Editing a nanobody against fatty acid-binding protein 12

The surface this nanobody covers on fatty acid-binding protein 12, from Thoracicalcarea, is a largely hydrophobic helical stretch and the loops around it. All structures and binding effects here come from computer modelling rather than measurement.

Target: MTIPGVYRHESSENLDAFFSAVGVPWVPRKIMCNSHPCVEVTDEGEDSFRIKTVTMLKTLDRKFKLGEKFEDSLMSGDKTENVIRREGDSLIQEQDSVKGKIVITRAFTEAGMDMTLEHKDSGVKATRHFRRRTTA

Starting nanobody: QVQLQESGGGLVQPGGSLRLSCAASGSSIINYFMGWYRQDPGKGRELVALINPNGRTNYAGSVKGRFTISRDNAKNTVYLEMSSLKPEDTAVYYCNAVLFRGVFKFRDFWGQGTQVTVSS

Structure prediction before any mutation:
């Protein structure tokens, strides 16, 4: 099983309800729910990864080391504190902000990547399903 | 502040085509996310098509392959080319403009809508 790869979004479930629970206003929420991002994951060595996400709104490009805290931002501009750990073929991200705790689980297979998003304060969960690009 | 005026709606038979226009005034739309939404009576608005400032587009699954959104920044206008129209495409169509400023602050503006009716 390999985590590095290029993943194209195919489908999502409950994403509108998830963004609503996080507090995303209606218009941006509709834009985000109809985004079909492309995610590139690169193994940087020494327990480090790079996740580049290309969306209609912006390109997010993050490098991180497993187990080390890093700061990021929500769409609202609110600061987030993040830690990502590896469990087998999964990357589990815990994100904390004034909007609450969000857990993002990325489960990788040869076929693709399944992303689960959970807003802990409300218990609302969403999923996003990505297909792995196999072009060499 | 931007003001939006839709036009081009009307009555069309199934399988027909229409072109909607959204003329903007007050400000240039060059940096705006532009979109078309539609609404049946008694239901919520739904997204139909989006185009960002760089020309990237996205479509609702129900219209993909049949509808095309485009922008002409020189004319300050956005279009929705609709083909292979179906009775379920009957709705009031609204133009929307969203300006994202800085750290994800945004302002949005709506037109008054144009009726599209596909008879069956």
């Amino acid at each position: 099983m390999t985590i590095p790869g290029v993943y194209r979004h195919e489908s999502s479930e409950n994403l509108d309800a998830f963004f609503s629970a996080v507090g995303v206003p209606w218009v941006p929420r509709k834009i985000m729910c109809n985004s079909h991002p492309c995610v590139e994951v690169t193994d940087e060595g020494e327990d480090s990864f790079r996740i580049k996400t290309v969306t209609m709104l912006k390109t997010l490009d993050r490098k991180f080391k497993l187990g080390e805290k890093f700061e990021d931002s929500l769409m609202s501009g609110d600061k987030t504190e993040n830690v990502i750990r590896r469990e087998g073929d999964s990357l589990i991200q815990e994100q904390d902000s004034v909007k609450g705790k969000i857990v993002i689980t990325r489960a990788f297979t040869e076929a693709g990547m399944d992303m689960t998003l959970e807003h802990k304060d409300s218990g609302v969960k969403a999923t996003r399903h990505f297909r792995r690009r196999t072009t060499a | 502040q931007v003001q939006l005026q839709e036009s081009g709606g009307g009555l069309v038979q199934p399988g027909g085509s229409l072109r909607l226009s959204c003329a903007a005034s007050g400000s240039s739309i060059i940096n705006y996310f532009m979109g078309w939404y539609r609404q049946d009576p008694g239901k919520g608005r739904e997204l139909v098509a989006l185009i960002n400032p760089n020309g990237r587009t996205n479509y609702a699954g129900s219209v993909k392959g049949r509808f095309t959104i485009s922008r002409d920044n020189a004319k300050n206008t956005v279009y929705l080319e609709m083909s292979s129209l179906k009775p379920e495409d009957t709705a009031v169509y609204y133009c929307n403009a969203v300006l994202f400023r800085g750290v994800f602050k945004f302002r949005d503006f709506w037109g008054q809508g144009t009726q599209v009716t596909v008879s069956s």

Residues are numbered sequentially along each chain, not by an antibody scheme. At the start, the binder's framework meets target Trp26, Lys30 and Asn34, its CDR1 and CDR2 gather around target Met56, and its CDR3 reaches from target Pro25 to Ser76. Every edit is to the binder, and each design is built on and compared with the incumbent, the best design so far.

1. Q: If we make G102N, do we lose affinity? A: No, we are predicted to gain it. Gly102, in CDR3, has no lasting contact with the target. Asn rests against target Ser76 and hydrogen-bonds to its backbone, while binder Val103 picks up target Met32. The new bond plausibly anchors the loop. This design becomes the incumbent.

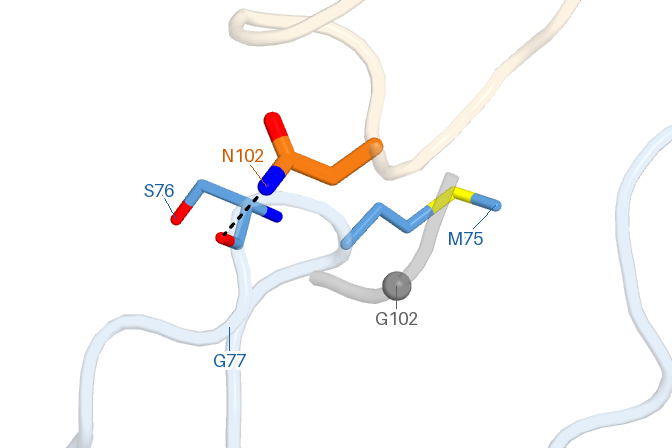
G102N beside target Met75, Ser76 and Gly77, with the old binder overlaid on the new pose; in close-ups the old side chain is gray, the new one orange and target residues blue. Here and below, any dashes link polar atoms that lie close in one sampled model; a bond that most other predictions lack is treated as absent in the text.

2. Q: In which direction does N58Y shift affinity? A: Downward, by the prediction. In CDR2, Asn58 hydrogen-bonds to the backbone of target Asn34 and touches target Met56. Tyr keeps both neighbours and adds target His36, but its hydrogen bond to Asn34 no longer involves the backbone. The ring may be too bulky here, and the incumbent stays.

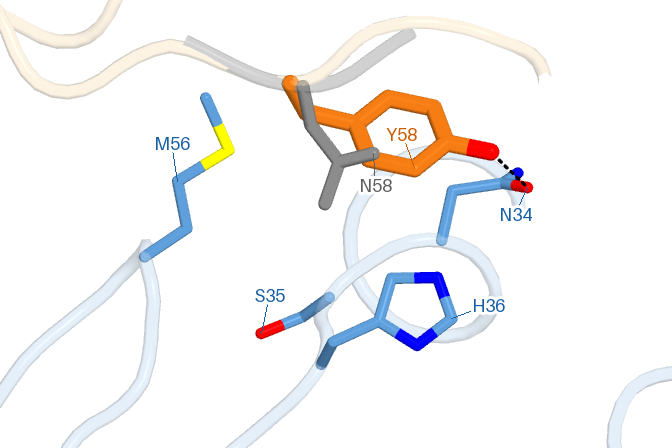
N58Y with target Asn34, Ser35, His36 and Met56.

3. Q: Does N102F strengthen binding? A: No, predicted binding gets much weaker. Phe cannot offer Asn's side-chain hydrogen bond to target Ser76 and finds no stable partner of its own. Binder Val103 also loses target Pro28. This CDR3 position seems to need a polar link more than hydrophobic bulk, so Asn102 remains.

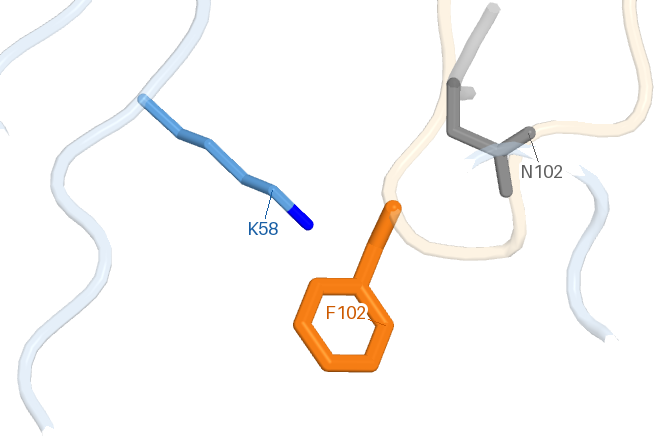
N102F near target Lys58, with the old binder overlaid on the new pose.

4. Q: Does F33Y+V103Y reduce affinity? A: Yes, the computed drop is large. In CDR1, Phe33 lies against target Met56 and Leu57; Tyr gains a hydrogen bond to the Leu57 backbone but leaves Met56. In CDR3, Val103 nestles among target Val24, Pro28, Met32 and Met75, whereas Tyr only grazes Met75. Vacating that hydrophobic niche is a likely cost, though the two edits cannot be separated. Neither is kept.

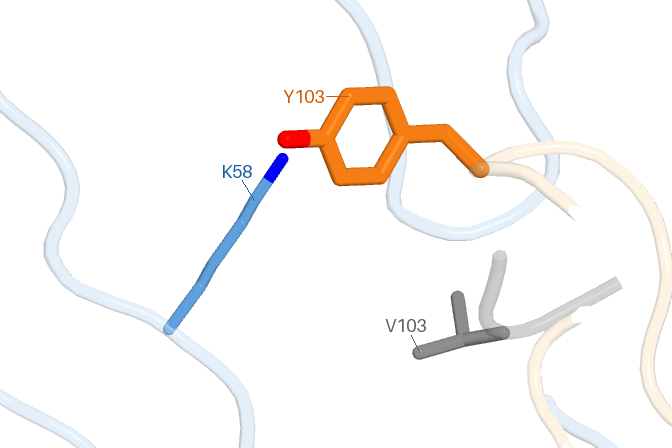
V103Y near target Lys58, with the old binder overlaid on the new pose.

5. Q: Does R56N+F104Y disrupt association with the target? A: No, modelled association is about the same. In CDR2, Arg56 hydrogen-bonds to the backbone of target Thr55, while the shorter Asn merely brushes target Met56. In CDR3, Tyr104 retains Phe's contacts with target Gly23, Val24, Pro25, Ser76 and Lys99 and adds a hydrogen bond to the Val22 backbone. The changes may cancel, or both may matter little. The incumbent stands.

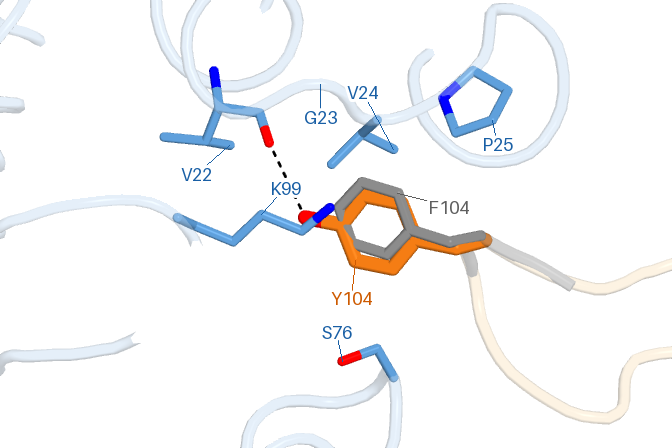
F104Y with target Val22, Gly23, Val24, Pro25, Ser76 and Lys99.

6. Q: If we make N58D, do we lose affinity? A: No, predicted affinity is roughly kept. Asp trades Asn's hydrogen bond to the target Asn34 backbone for one to target His36, and stays against target Met56. A similarly sized side chain with a different polar partner looks like an even exchange, and the edit is not adopted.

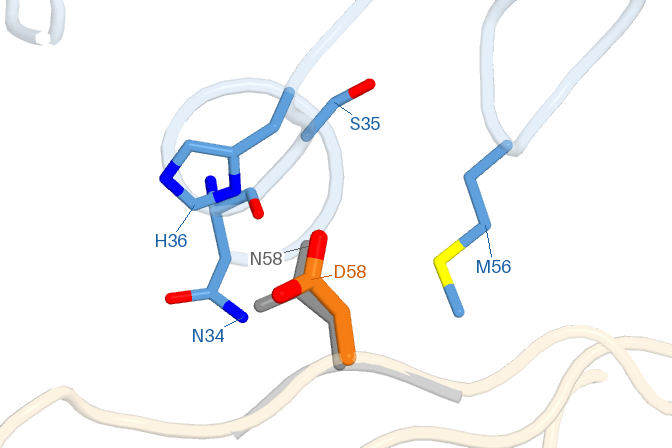
N58D with target Asn34, Ser35, His36 and Met56.

7. Q: Which way does N58S move affinity? A: Upward; computed affinity rises. Ser preserves the hydrogen bond to the target Asn34 backbone and the contact with target Met56, without otherwise pressing against Asn34 as Asn does. No added contact explains the gain, but a smaller side chain may make the same bond with less crowding. Ser58 joins Asn102 in the incumbent.

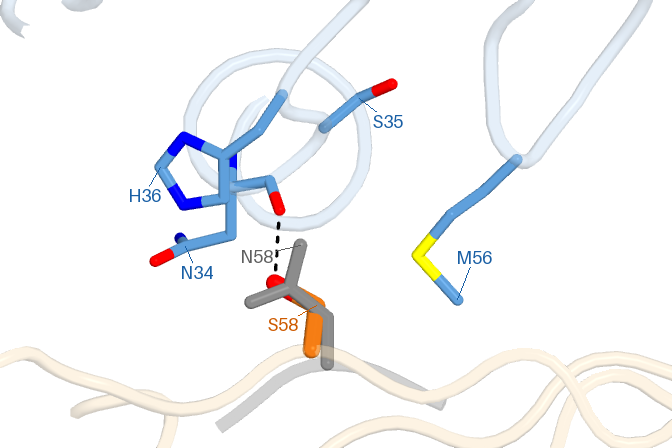
N58S with target Asn34, Ser35, His36 and Met56.

8. Q: Does F33T make the binder hold the target more tightly? A: No, binding is predicted to weaken. The Phe33 ring covers target Met56 and Leu57, and Thr keeps regular contact with neither. It is probably too short and too polar for these greasy side chains. The incumbent keeps Phe33.

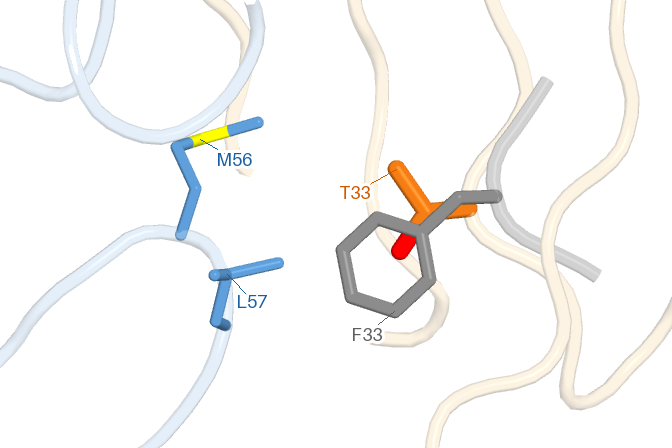
F33T with target Met56 and Leu57.

9. Q: Does F33I lower affinity for the target? A: No, it leaves predicted affinity about as it is. Ile retains target Leu57 and exchanges target Met56 for Ile31. Elsewhere, binder Asn52 settles against target Met56 as binder Ser58 leaves it, and binder Val103 forms a backbone-to-backbone hydrogen bond with target Met75. A sizeable hydrophobic side chain apparently suffices, aromatic or not. The incumbent is unchanged.

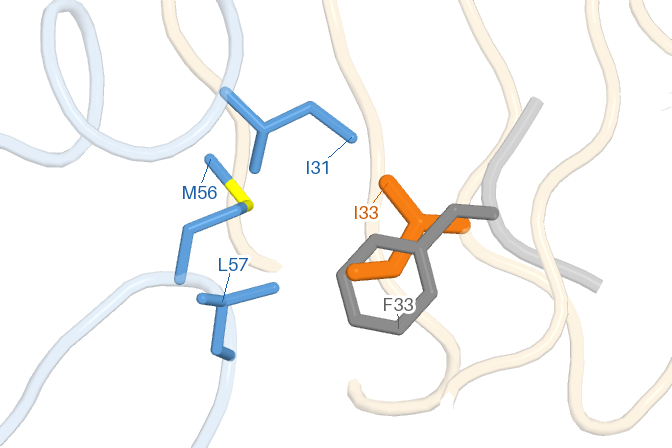
F33I with target Ile31, Met56 and Leu57.

10. Q: Does S58G+N102G disrupt association? A: Yes, association suffers in the model. The glycines give up the hydrogen bonds from Ser58 to target Asn34 and from Asn102 to target Ser76. Gly58 only skims target Met56, and Gly102 has no consistent partner. Binder Val103 also loses target Pro28, and binder Phe104 loses target Lys99. Design 1 already favors Asn over Gly at 102, so the share owed to S58G is unclear. Both edits are dropped.

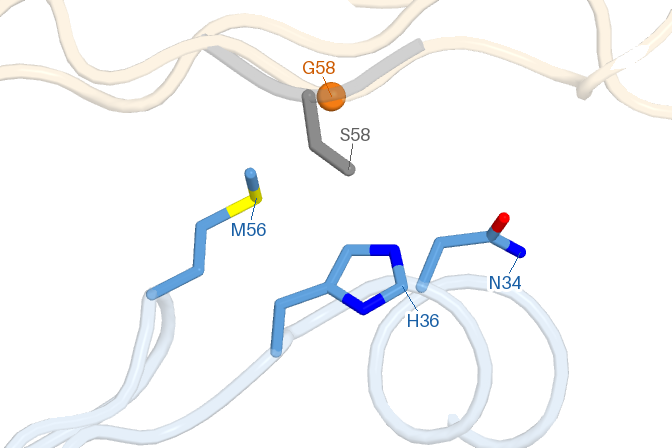
S58G with target Asn34, His36 and Met56.

11. Q: If we make N52V, do we lose affinity? A: Yes, predicted affinity falls. Asn52, in CDR2, hydrogen-bonds to the backbone of target Met56. Val sits against that residue but has no polar side-chain group, and hydrophobic contact seems a poor substitute for the bond. Asn52 stays.

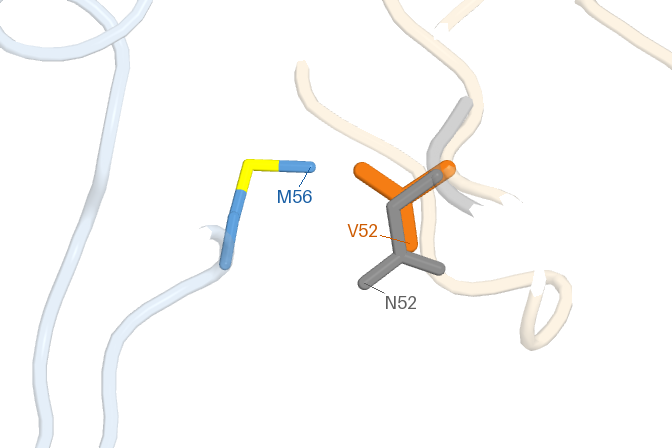
N52V with target Met56.

12. Q: In which direction does L50G+F106D shift affinity? A: Downward, according to the model. Leu50, in CDR2, meets target Ile31 and Met56, while Gly hardly reaches Met56. Phe106, in CDR3, spans target Pro25 and Pro28, while Asp keeps only Pro25. Binder Val98 and Asp108 gain target Val27, but the hydrogen bonds from binder Ser58 and Asn102 vanish, as does binder Val103's contact with target Met32. Thinner hydrophobic cover may unsettle the whole interface, though neither edit is tested alone. The incumbent holds.

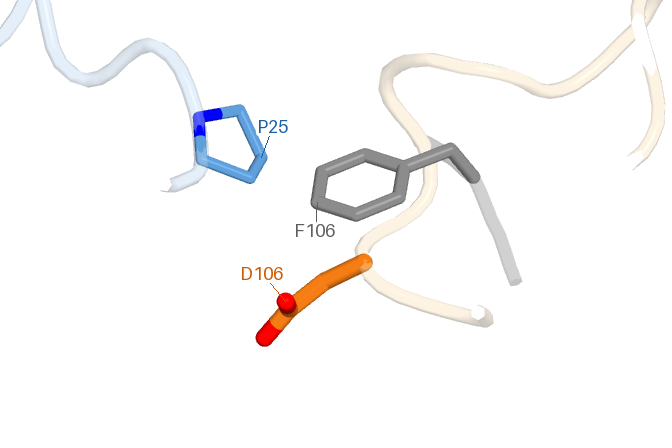
F106D with target Pro25, the old binder overlaid on the new pose.

13. Q: Does R56M+F104I strengthen binding? A: Yes, predicted binding is stronger. In this incumbent, Arg56 hydrogen-bonds to the backbones of target His36 and Thr55 and touches target Met56; Met keeps only that last contact. Ile104 retains target Pro25 and Ser76 from Phe's wider footprint. Meanwhile binder Phe33 gains target Ile31, and binder Val103 gains target Ser76 and a backbone-to-backbone hydrogen bond with target Met75. The pair may let its neighbours seat better, but neither edit can be credited alone. Both enter the incumbent.

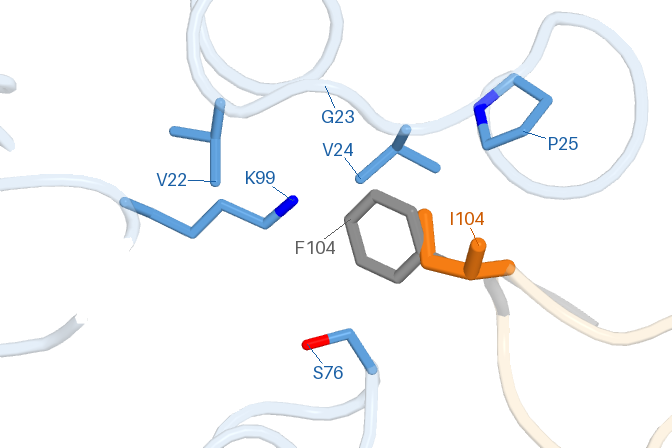
F104I with target Val22, Gly23, Val24, Pro25, Ser76 and Lys99.

14. Q: Does F100G reduce affinity? A: Yes, it is predicted to reduce it sharply. Phe100, in CDR3, bridges target Pro28, Ile31 and Leu57, and Gly holds none of them. Binder Asn102 also comes away from target Ser76, hydrogen bond included, and binder Val103 leaves target Val24. The ring probably both covers a hydrophobic patch and braces the loop. Phe100 is retained.

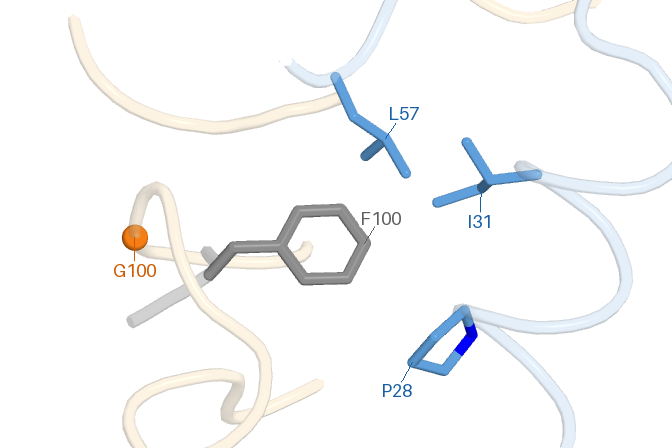
F100G with target Pro28, Ile31 and Leu57.

15. Q: Does N52G disrupt association with the target? A: Yes, modelled association is weaker. Gly lacks Asn's hydrogen bond to the target Met56 backbone and makes only glancing contact there. Since Val and Gly both fall short, the missing bond is a likelier cause than size. The incumbent stays.

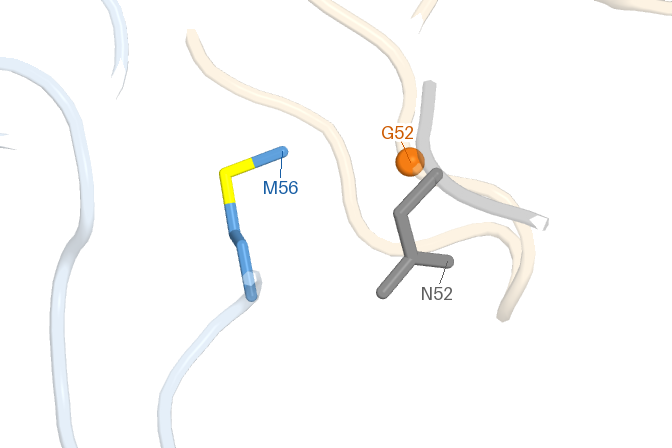
N52G with target Met56.

16. Q: If we make L50W+V103F, do we lose affinity? A: Yes, the predicted loss is large. Trp50 keeps Leu's contacts with target Ile31 and Met56 and adds Val27. Phe103 shifts toward target Leu57 and Lys58, still touching Met75 but abandoning Val's backbone bond to it and the contacts with Val24, Pro28, Met32 and Ser76. Binder Ile104 gains target Gly77, but binder Phe33 and Val98 lose target Ile31, and binder Asn102 loses its hydrogen bond. As in design 4, a ring at 103 may not fit the niche, though a second edit again clouds the cause. Neither is kept.

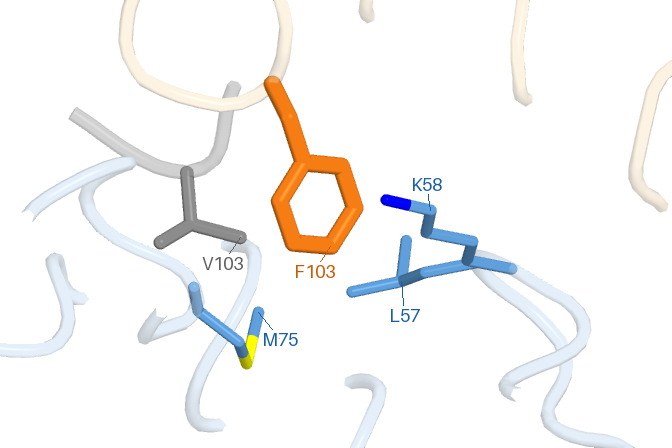
V103F with target Leu57, Lys58 and Met75, the old binder overlaid on the new pose.

17. Q: Which way does S58K move affinity? A: Steeply downward, by the prediction. Lys lies against target His36 and Met56 but forfeits Ser's hydrogen bond to the target Asn34 backbone. Asp gives up that bond harmlessly while forming another, whereas Lys forms none, and its length or positive charge may add to the cost. Ser58 remains.

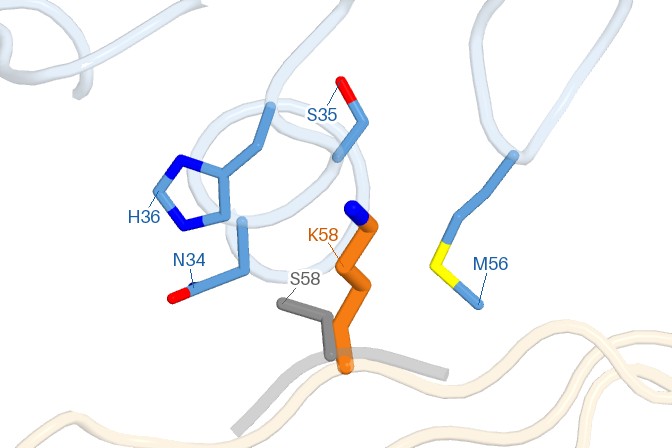
S58K with target Asn34, Ser35, His36 and Met56.

The best design overall is design 13, which carries R56M+N58S+G102N+F104I. It is predicted to bind far better than the starting nanobody, and its interface is modelled with confidence.

Final nanobody: QVQLQESGGGLVQPGGSLRLSCAASGSSIINYFMGWYRQDPGKGRELVALINPNGMTSYAGSVKGRFTISRDNAKNTVYLEMSSLKPEDTAVYYCNAVLFRNVIKFRDFWGQGTQVTVSS

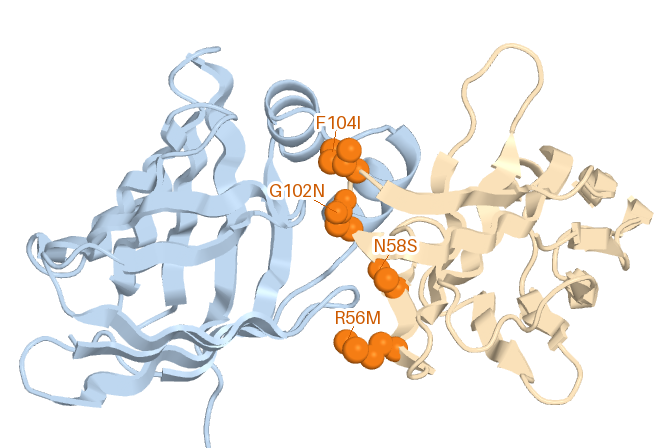
The whole final complex, with the target pale blue, the binder pale orange and the side chains that differ from the start as orange spheres.

The predictions favor a binder that covers this target's hydrophobic side chains and hydrogen-bonds to the backbone around them. Binder Phe100 supplies a large hydrophobic group over target Pro28, Ile31 and Leu57, and binder position 33 needs something like Phe or Ile beside it. Short polar side chains supply the bonds: binder Asn52 to target Met56, Ser58 to target Asn34, and Asn102 to target Ser76.

Evidence from paired edits is less certain, but it favors compact Val at binder position 103, Leu at 50, Phe at 106, and Met56 together with Ile104. Binder Tyr37, Leu47 and Trp110 provide framework contacts around target Trp26, Lys30 and Asn34, and are untested. The predictions argue against shrinking binder positions 33 or 100 to small residues, removing the hydrogen-bonding group at 52 or 102, placing long or bulky side chains at 58 and, more tentatively, putting an aromatic ring at 103.